Student: The target is an ephrin receptor. What is its binding site like?

Tutor: It is mostly strands and their neighboring loops, with both hydrophobic and polar side chains. Every structure here, and every gain, loss or tie, is computed rather than measured.

Student: Here is the target sequence: AAEVLLLDSKAQQTELEWISSPPNGWEEISGLDENYTPIRTYQVCQVMEPNQNNWLRTNWISKGNAQRIFVELKFTLRDCNSLPGVLGTCKETFNLYYYETDYDTGRNIRENLYVKIDTIAADESFTQGDLGERKMKLNTEVREIGPLSKKGFYLAFQDVGACIALVSVKVYYKKEFVEHHHHHHHH

And the starting minibinder, 66 residues long: MKIKEKVLEKIRDDYNDSVEEEDIILEPEGNYYAVTYRDEDGVYSGFAKYDPDKNILFLMLFLVKE

Backbone model:
């Protein structure tokens, strides 16, 4: 089935300018690829501070004709044991949420309206033996949401004390083709 | 010690002991530094965060290209 993109953070040529709450939590950081082209990421690493509740919210995403929506995340996390001076509350996960609404509701994030999709963890963050290994692969996780009844939605990411780089957020649905009656067989 | 020198030392300790200062691109971005470097294994990108009170540097990199 063909994929129809609803959001693709890596394809955006300008800064993402998503909403961070509080502002000093998640920050957009643009490194460079092999061609000196910016890579638009969001990162947070408040591992020395207690009581973290850092929210990042995308722009409003129009659902269009989608019935089943997929969210693909590419990210990396630091292993808490590899970080100096961290608190015992250091985490190696983050939480994924959505909130559907018929309209773009502006900049305020009302956390109680968001529905948790899942807790996201990295399979390889601890086992890679980061010392001596030169290749650190991004983790890829995919989740499904739906069916949705509103015209669109926001995605949100909640950090509660981890060190995270969120490198790519891709939201899409799969377009299913309905075979029309045809005068003869598919030959 | 300047921040770029701290980043260089950390990269040498954790990733590649042969990296040189000219191999690193470092740009301030908010409370972080955007970090890019390349070596024989590929191109890496990520961030550094320096805590001056505790004199601690956090570094996170991910592989962009092998």
């Amino acid at each position: 089935a063909a994929e129809v993109l609803l959001l693709d953070s890596k394809a955006q040529q300008t800064e993402l300018e998503w909403i961070s709450s509080p502002p000093n939590g998640w920050e957009e950081i643009s490194g460079l690829d092999e061609n000196y082209t910016p890579i638009r990421t969001y990162q947070v690493c408040q591992v020395m501070e207690p009581n973290q509740n850092n929210w990042l919210r995308t722009n409003w995403i129009s659902k269009g004709n989608a019935q089943r929506i997929f969210v693909e995340l590419k990210f990396t996390l630091r292993d808490c044991n590899s970080l100096p001076g961290v608190l015992g509350t250091c985490k190696e996960t983050f939480n994924l949420y959505y909130y559907e609404t018929d309209y773009d509701t502006g900049r305020n994030i009302r956390e109680n309206l968001y529905v948790k999709i899942d807790t996201i963890a990295a399979d390889e963050s601890f086992t890679q033996g980061d010392l001596g290994e030169r290749k650190m692969k991004l983790n890829t996780e995919v989740r499904e949401i739906g069916p949705l009844s509103k015209k669109g939605f926001y995605l949100a990411f909640q950090d509660v004390g981890a060190c995270i780089a969120l490198v790519s957020v891709k939201v899409y649905y799969k377009k299913e083709f309905v075979e029309h009656h045809h005068h003869h067989h598919h030959h | 010690m300047k921040i770029k020198e701290k980043v260089l030392e950390k990269i040498r300790d954790d990733y590649n002991d042969s990296v040189e200062e000219e191999d690193i691109i470092l740009e301030p971005e908010g409370n972080y530094y955007a970090v890019t470097y390349r070596d024989e294994d590929g191109v890496y990108s990520g961030f550094a965060k320096y805590d001056p009170d505790k004199n601690i540097l956090f570094l996170m990199l991910f592989l962009v290209k092998e």

Tutor: Each design is made from the best one so far, the template, and compared with it. Substitutions carry forward only when they improve on it.

Student: Binder M60, in strand 4, rests against target T76, L77, R78 and C163 through A165. Would M to W at position 60 outcompete the template?

Tutor: No, plausibly it would lose. W60 hydrogen-bonds to target T76 but leaves L77, and binder F47 loses target C45 and C163. The bulky ring probably disturbs the neighboring packing.

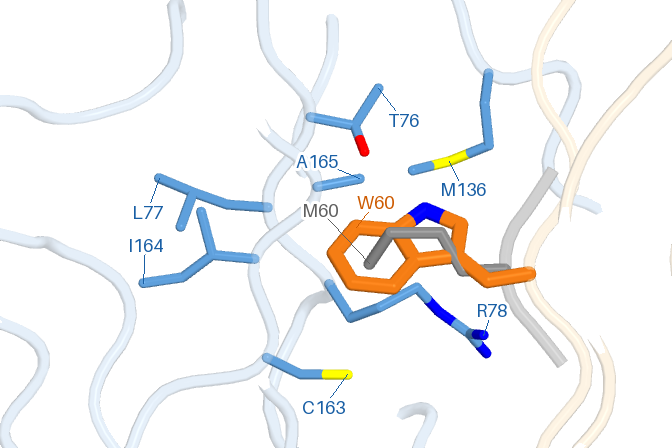
M to W at position 60 near target T76, R78 and C163, with the old side chain gray, the new one orange and target residues blue. The close-ups each come from a single predicted structure, whose polar contacts are dashed; the text counts only contacts that most of the models share.

Student: Binder Y15, in the helix, touches target M136. Which way does Y to L at position 15 shift affinity?

Tutor: Upward, by prediction, so this becomes the template. L15 reaches target L131 as well as M136, and binder R38 gains target Y36. Leucine seems to fit this hydrophobic loop patch better than a large, polar-tipped ring.

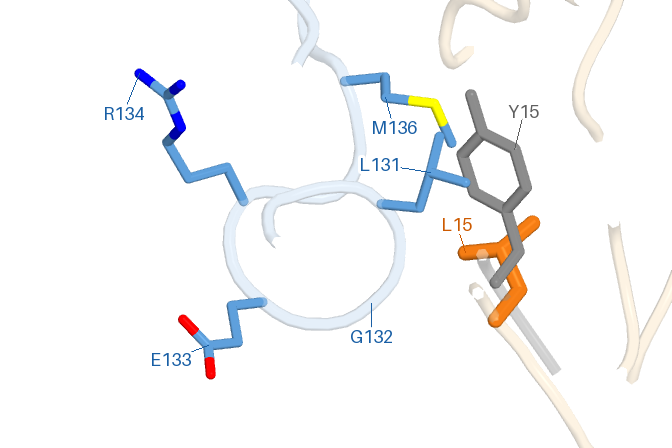
Y to L at position 15, with target L131 and M136.

Student: Binder F47, in strand 3, lies against target Q43, C45 and C163. Would you expect F to H at position 47 to loosen the hold?

Tutor: Yes, the predicted hold loosens. H47 hydrogen-bonds to target Q43 and touches I29, but loses both cysteines. A polar bond apparently cannot replace that hydrophobic packing.

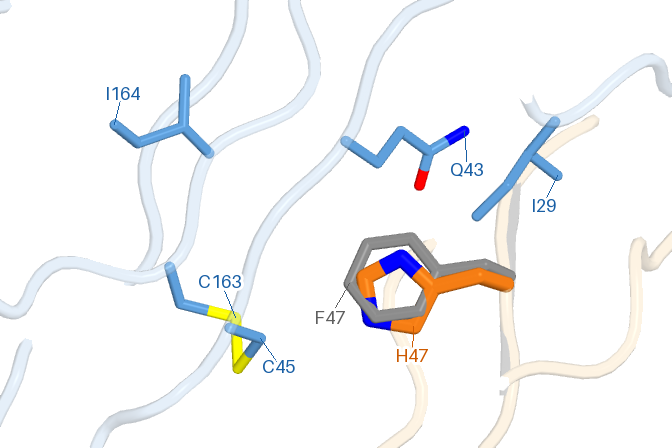
F to H at position 47, with target I29, Q43, C45 and C163.

Student: Binder S45, also in strand 3, only grazes target G31, L32 and I39. Is S to T at position 45 an upgrade or a downgrade?

Tutor: A predicted downgrade. T45 grazes the same residues, and binder K65 gains a salt bridge to target E34. The contacts don't explain the loss.

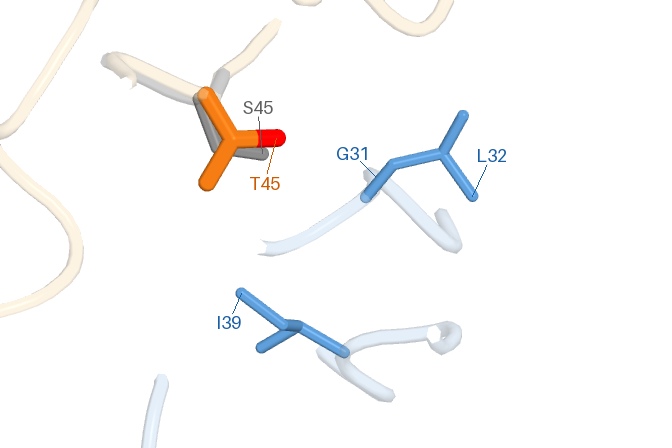
S to T at position 45, with target G31, L32 and I39.

Student: Binder A34, in strand 2, skims target I29, S30 and G31. Pair A to K at position 34 with S to K at position 45: better, worse or tie?

Tutor: Far worse in the prediction, which cannot place the binder reliably. Long, charged side chains may not fit where small ones face the target, but neither substitution can be blamed alone.

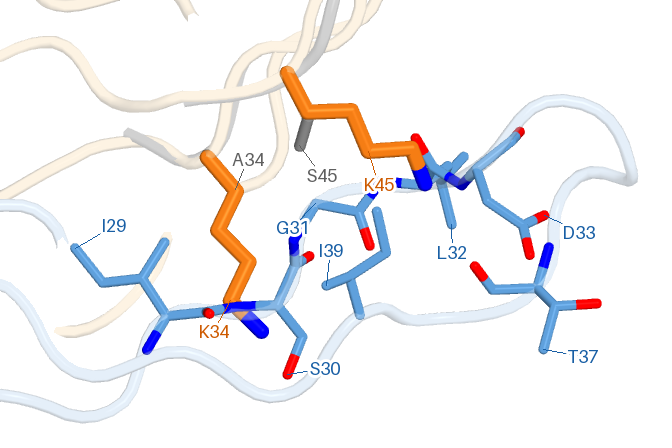
A to K at position 34 and S to K at position 45, overlaid on the template's pose near target I29 through D33.

Student: Binder F58, in strand 4, contacts target C45, V47, M48, L83 and P84. Would F to I at position 58 outcompete the template?

Tutor: Yes, it is predicted to, and I58 is kept. It retains target C45, L83 and P84, while binder K49 gains a hydrogen bond to target Q46. The smaller hydrophobic side chain may let its surroundings settle better.

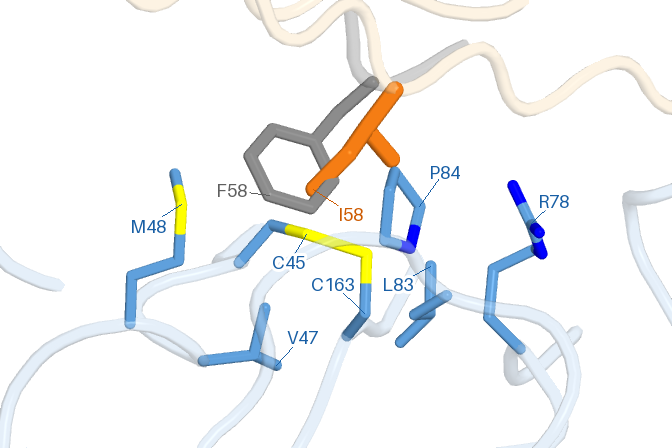
F to I at position 58, with target C45, M48, L83 and P84.

Student: Binder V64, in the tail, touches target D33 and I39. Where does V to R at position 64 send affinity?

Tutor: Downward; computed affinity drops. R64 contacts target D33 and hydrogen-bonds to the L32 backbone, a bond binder T36 loses. It also sits near target K10, so repulsion between positive charges may contribute.

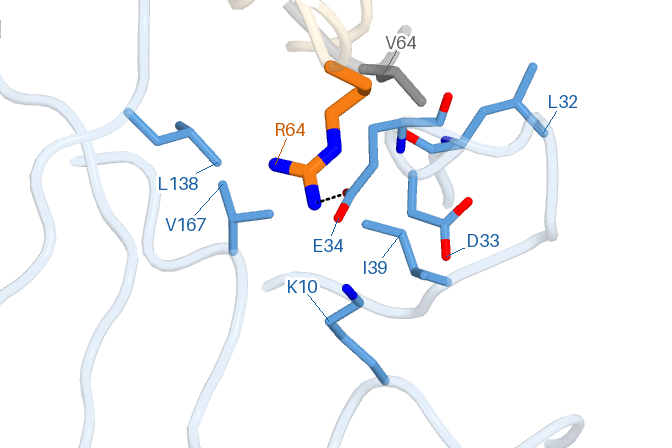
V to R at position 64, with target K10, L32, D33 and I39.

Student: Binder F47 and M60 share target C163, with Q43 and C45 on one side and T76 through R78 on the other. Would F to N at position 47 plus M to F at position 60 loosen the hold?

Tutor: Yes, greatly, as modelled. N47 hydrogen-bonds to target Q43 but loses the cysteines, while F60 keeps most of methionine's partners. The binder shifts, and its E29 leaves target I29 and S30. Disrupted central packing is a plausible cause, though the two effects cannot be separated.

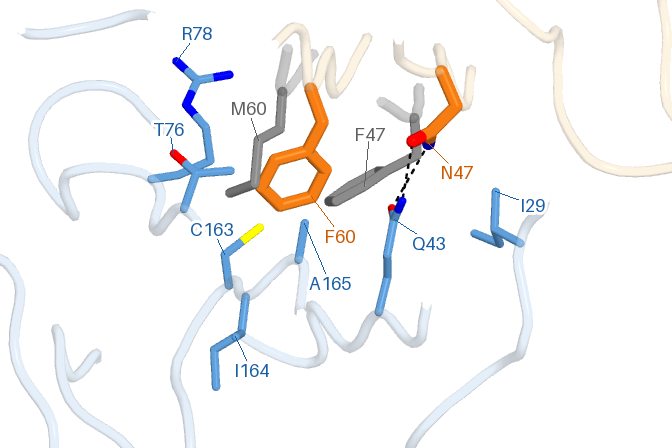
F to N at position 47 and M to F at position 60, with target Q43, T76 and C163.

Student: Binder L61, in strand 4, just brushes target M136. Is L to F at position 61 an upgrade or a downgrade?

Tutor: Neither; it is a predicted sideways move, so leucine stays. F61 makes fuller contact with target M136, apparently to little benefit.

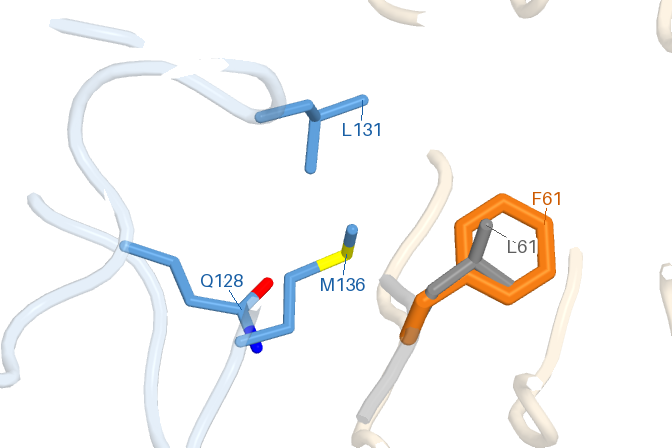
L to F at position 61, with target Q128, L131 and M136.

Student: Back to binder A34 and its faint contact with target I29 through G31. How would you tag A to P at position 34: better, worse or tie?

Tutor: Worse, by prediction. P34 sits against target I29, but binder E29 loses target I29 and S30. Proline lacks a backbone NH and may distort the strand.

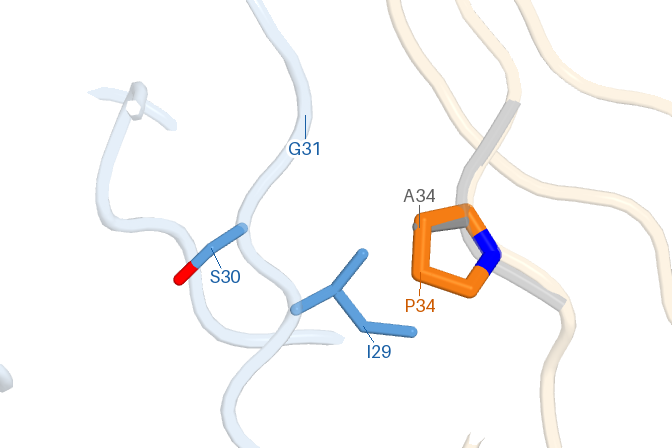
A to P at position 34, with target I29, S30 and G31.

Student: Binder D14, in the helix, touches target L131, while the binder's terminal E66 has no lasting partner. Would D to E at position 14 with E to W at position 66 outcompete the template?

Tutor: Yes, it is expected to, and both carry forward. E14 still touches target L131. W66 lies against target K10, D33, K74 and S168 and hydrogen-bonds to D33. Its broad ring may anchor the tail along the lysines' carbon chains, but neither substitution appears alone, so they share the credit.

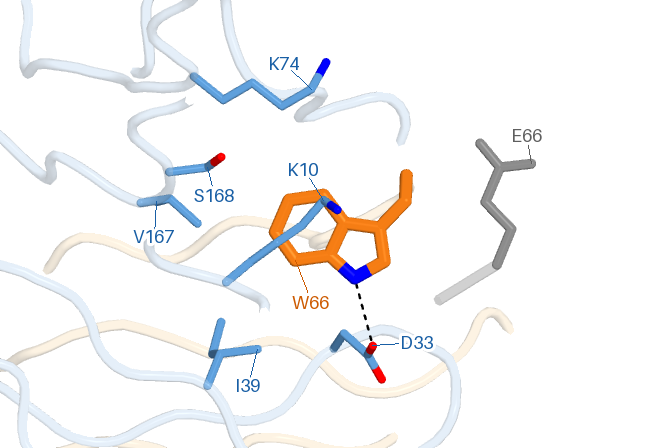
E to W at position 66 near target K10, D33, K74 and S168, with the earlier binder overlaid on the new pose.

Student: Binder N31, in a loop, hydrogen-bonds to target E27, and binder F47 still covers target Q43, C45 and C163. Which way does affinity move with N to Y at position 31 plus F to H at position 47?

Tutor: Sharply downward, in the prediction. Y31 touches target E27 without the hydrogen bonds, and H47 again loses the cysteines. Histidine alone is unfavorable in an earlier template, and the lost bonds may add to the cost.

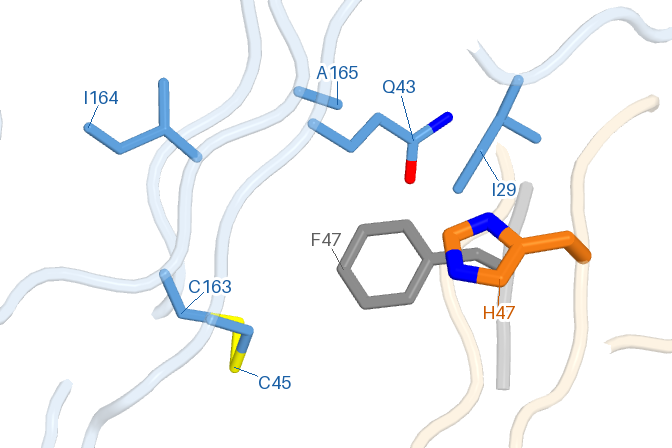
F to H at position 47, with target Q43, C45 and C163.

Student: Binder L61 now lightly touches target L131 and M136. Would you expect L to G at position 61 to loosen the hold?

Tutor: Yes, the modelled hold is far looser. G61 makes a backbone hydrogen bond to target T76, but binder L15, E29 and Y32 each lose a contact. Since phenylalanine is tolerated, hydrophobic bulk here may support the binder's own fold.

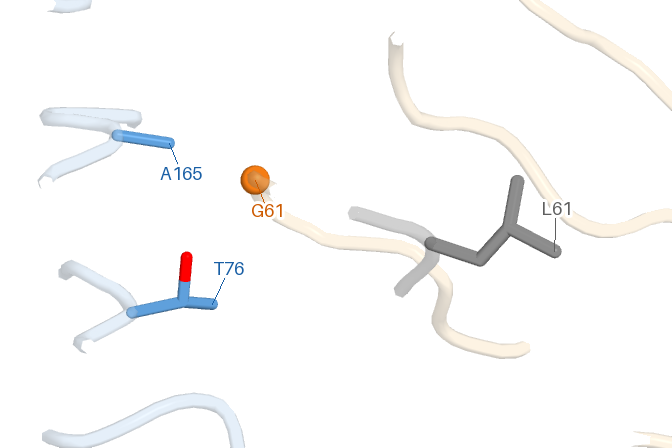
L to G at position 61 near target T76 and A165, with the earlier binder overlaid on the new pose.

Student: Binder E29, in strand 1, touches target I29 and hydrogen-bonds to S30. Binder K65, in the tail, touches target E34. Is E to Q at position 29 with K to V at position 65 an upgrade or a downgrade?

Tutor: A downgrade, as computed. Q29 keeps the bond to target S30's backbone but loses the one to its side chain, and V65 leaves target E34, scarcely reaching L138. Neutral glutamine may be a poorer partner for the serine hydroxyl.

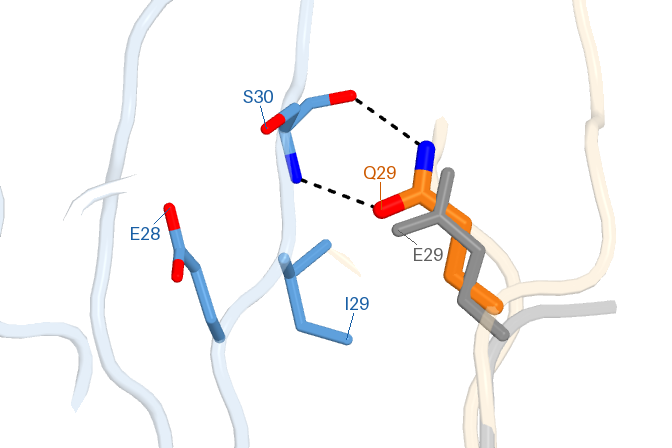
E to Q at position 29, with target E28, I29 and S30.

Student: And K to V at position 65 alone, replacing the lysine beside target E34: better, worse or tie?

Tutor: A predicted tie, so lysine stays. Here V65 keeps the contact with target E34. That points to Q29, alone or in combination, as the likely problem in the paired design.

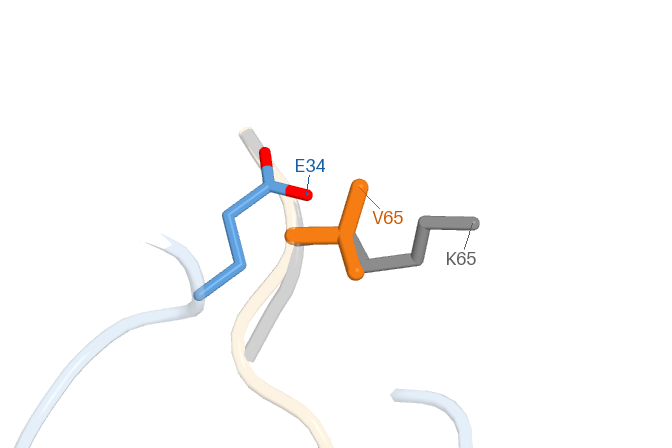
K to V at position 65, with target E34.

Student: Which design comes out best overall?

Tutor: The one with D to E at position 14, Y to L at position 15, F to I at position 58 and E to W at position 66. It is predicted to be far better than the start, with a confidently modelled interface.

Its sequence is: MKIKEKVLEKIRDELNDSVEEEDIILEPEGNYYAVTYRDEDGVYSGFAKYDPDKNILILMLFLVKW

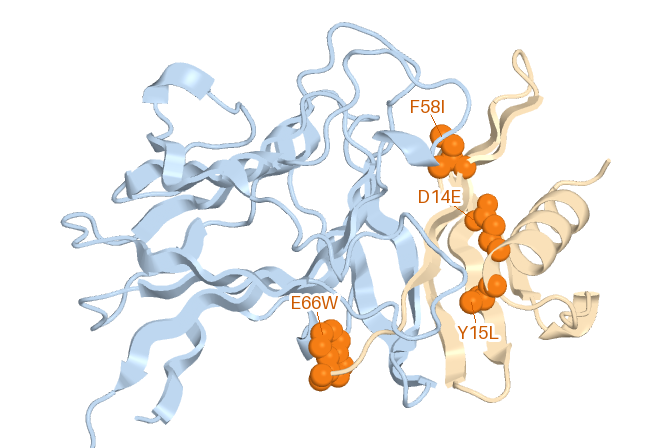
The final complex, with the target pale blue, the binder pale orange and side chains that differ from the start as orange spheres.

Student: So what does this target want from a binder?

Tutor: The predictions favor a hydrophobic center: binder F47 on target C45 and C163, flexible M60 against target T76 through R78 and C163 through A165, and compact I58 on target L83 and P84. Around it, they favor leucine at binder position 15 against target L131 and M136, and hydrogen bonds from binder E29 and N31 to target S30 and E27. They also favor binder W66 beside target K10 and K74, at least together with binder E14.

On the binder, they argue against polar residues at 47, large rings at 60, arginine at 64 and glycine at 61, where a sizeable hydrophobic side chain fares better. Positions 34 and 45 look best left as small alanine and serine, avoiding proline at 34, threonine at 45 or lysines at both.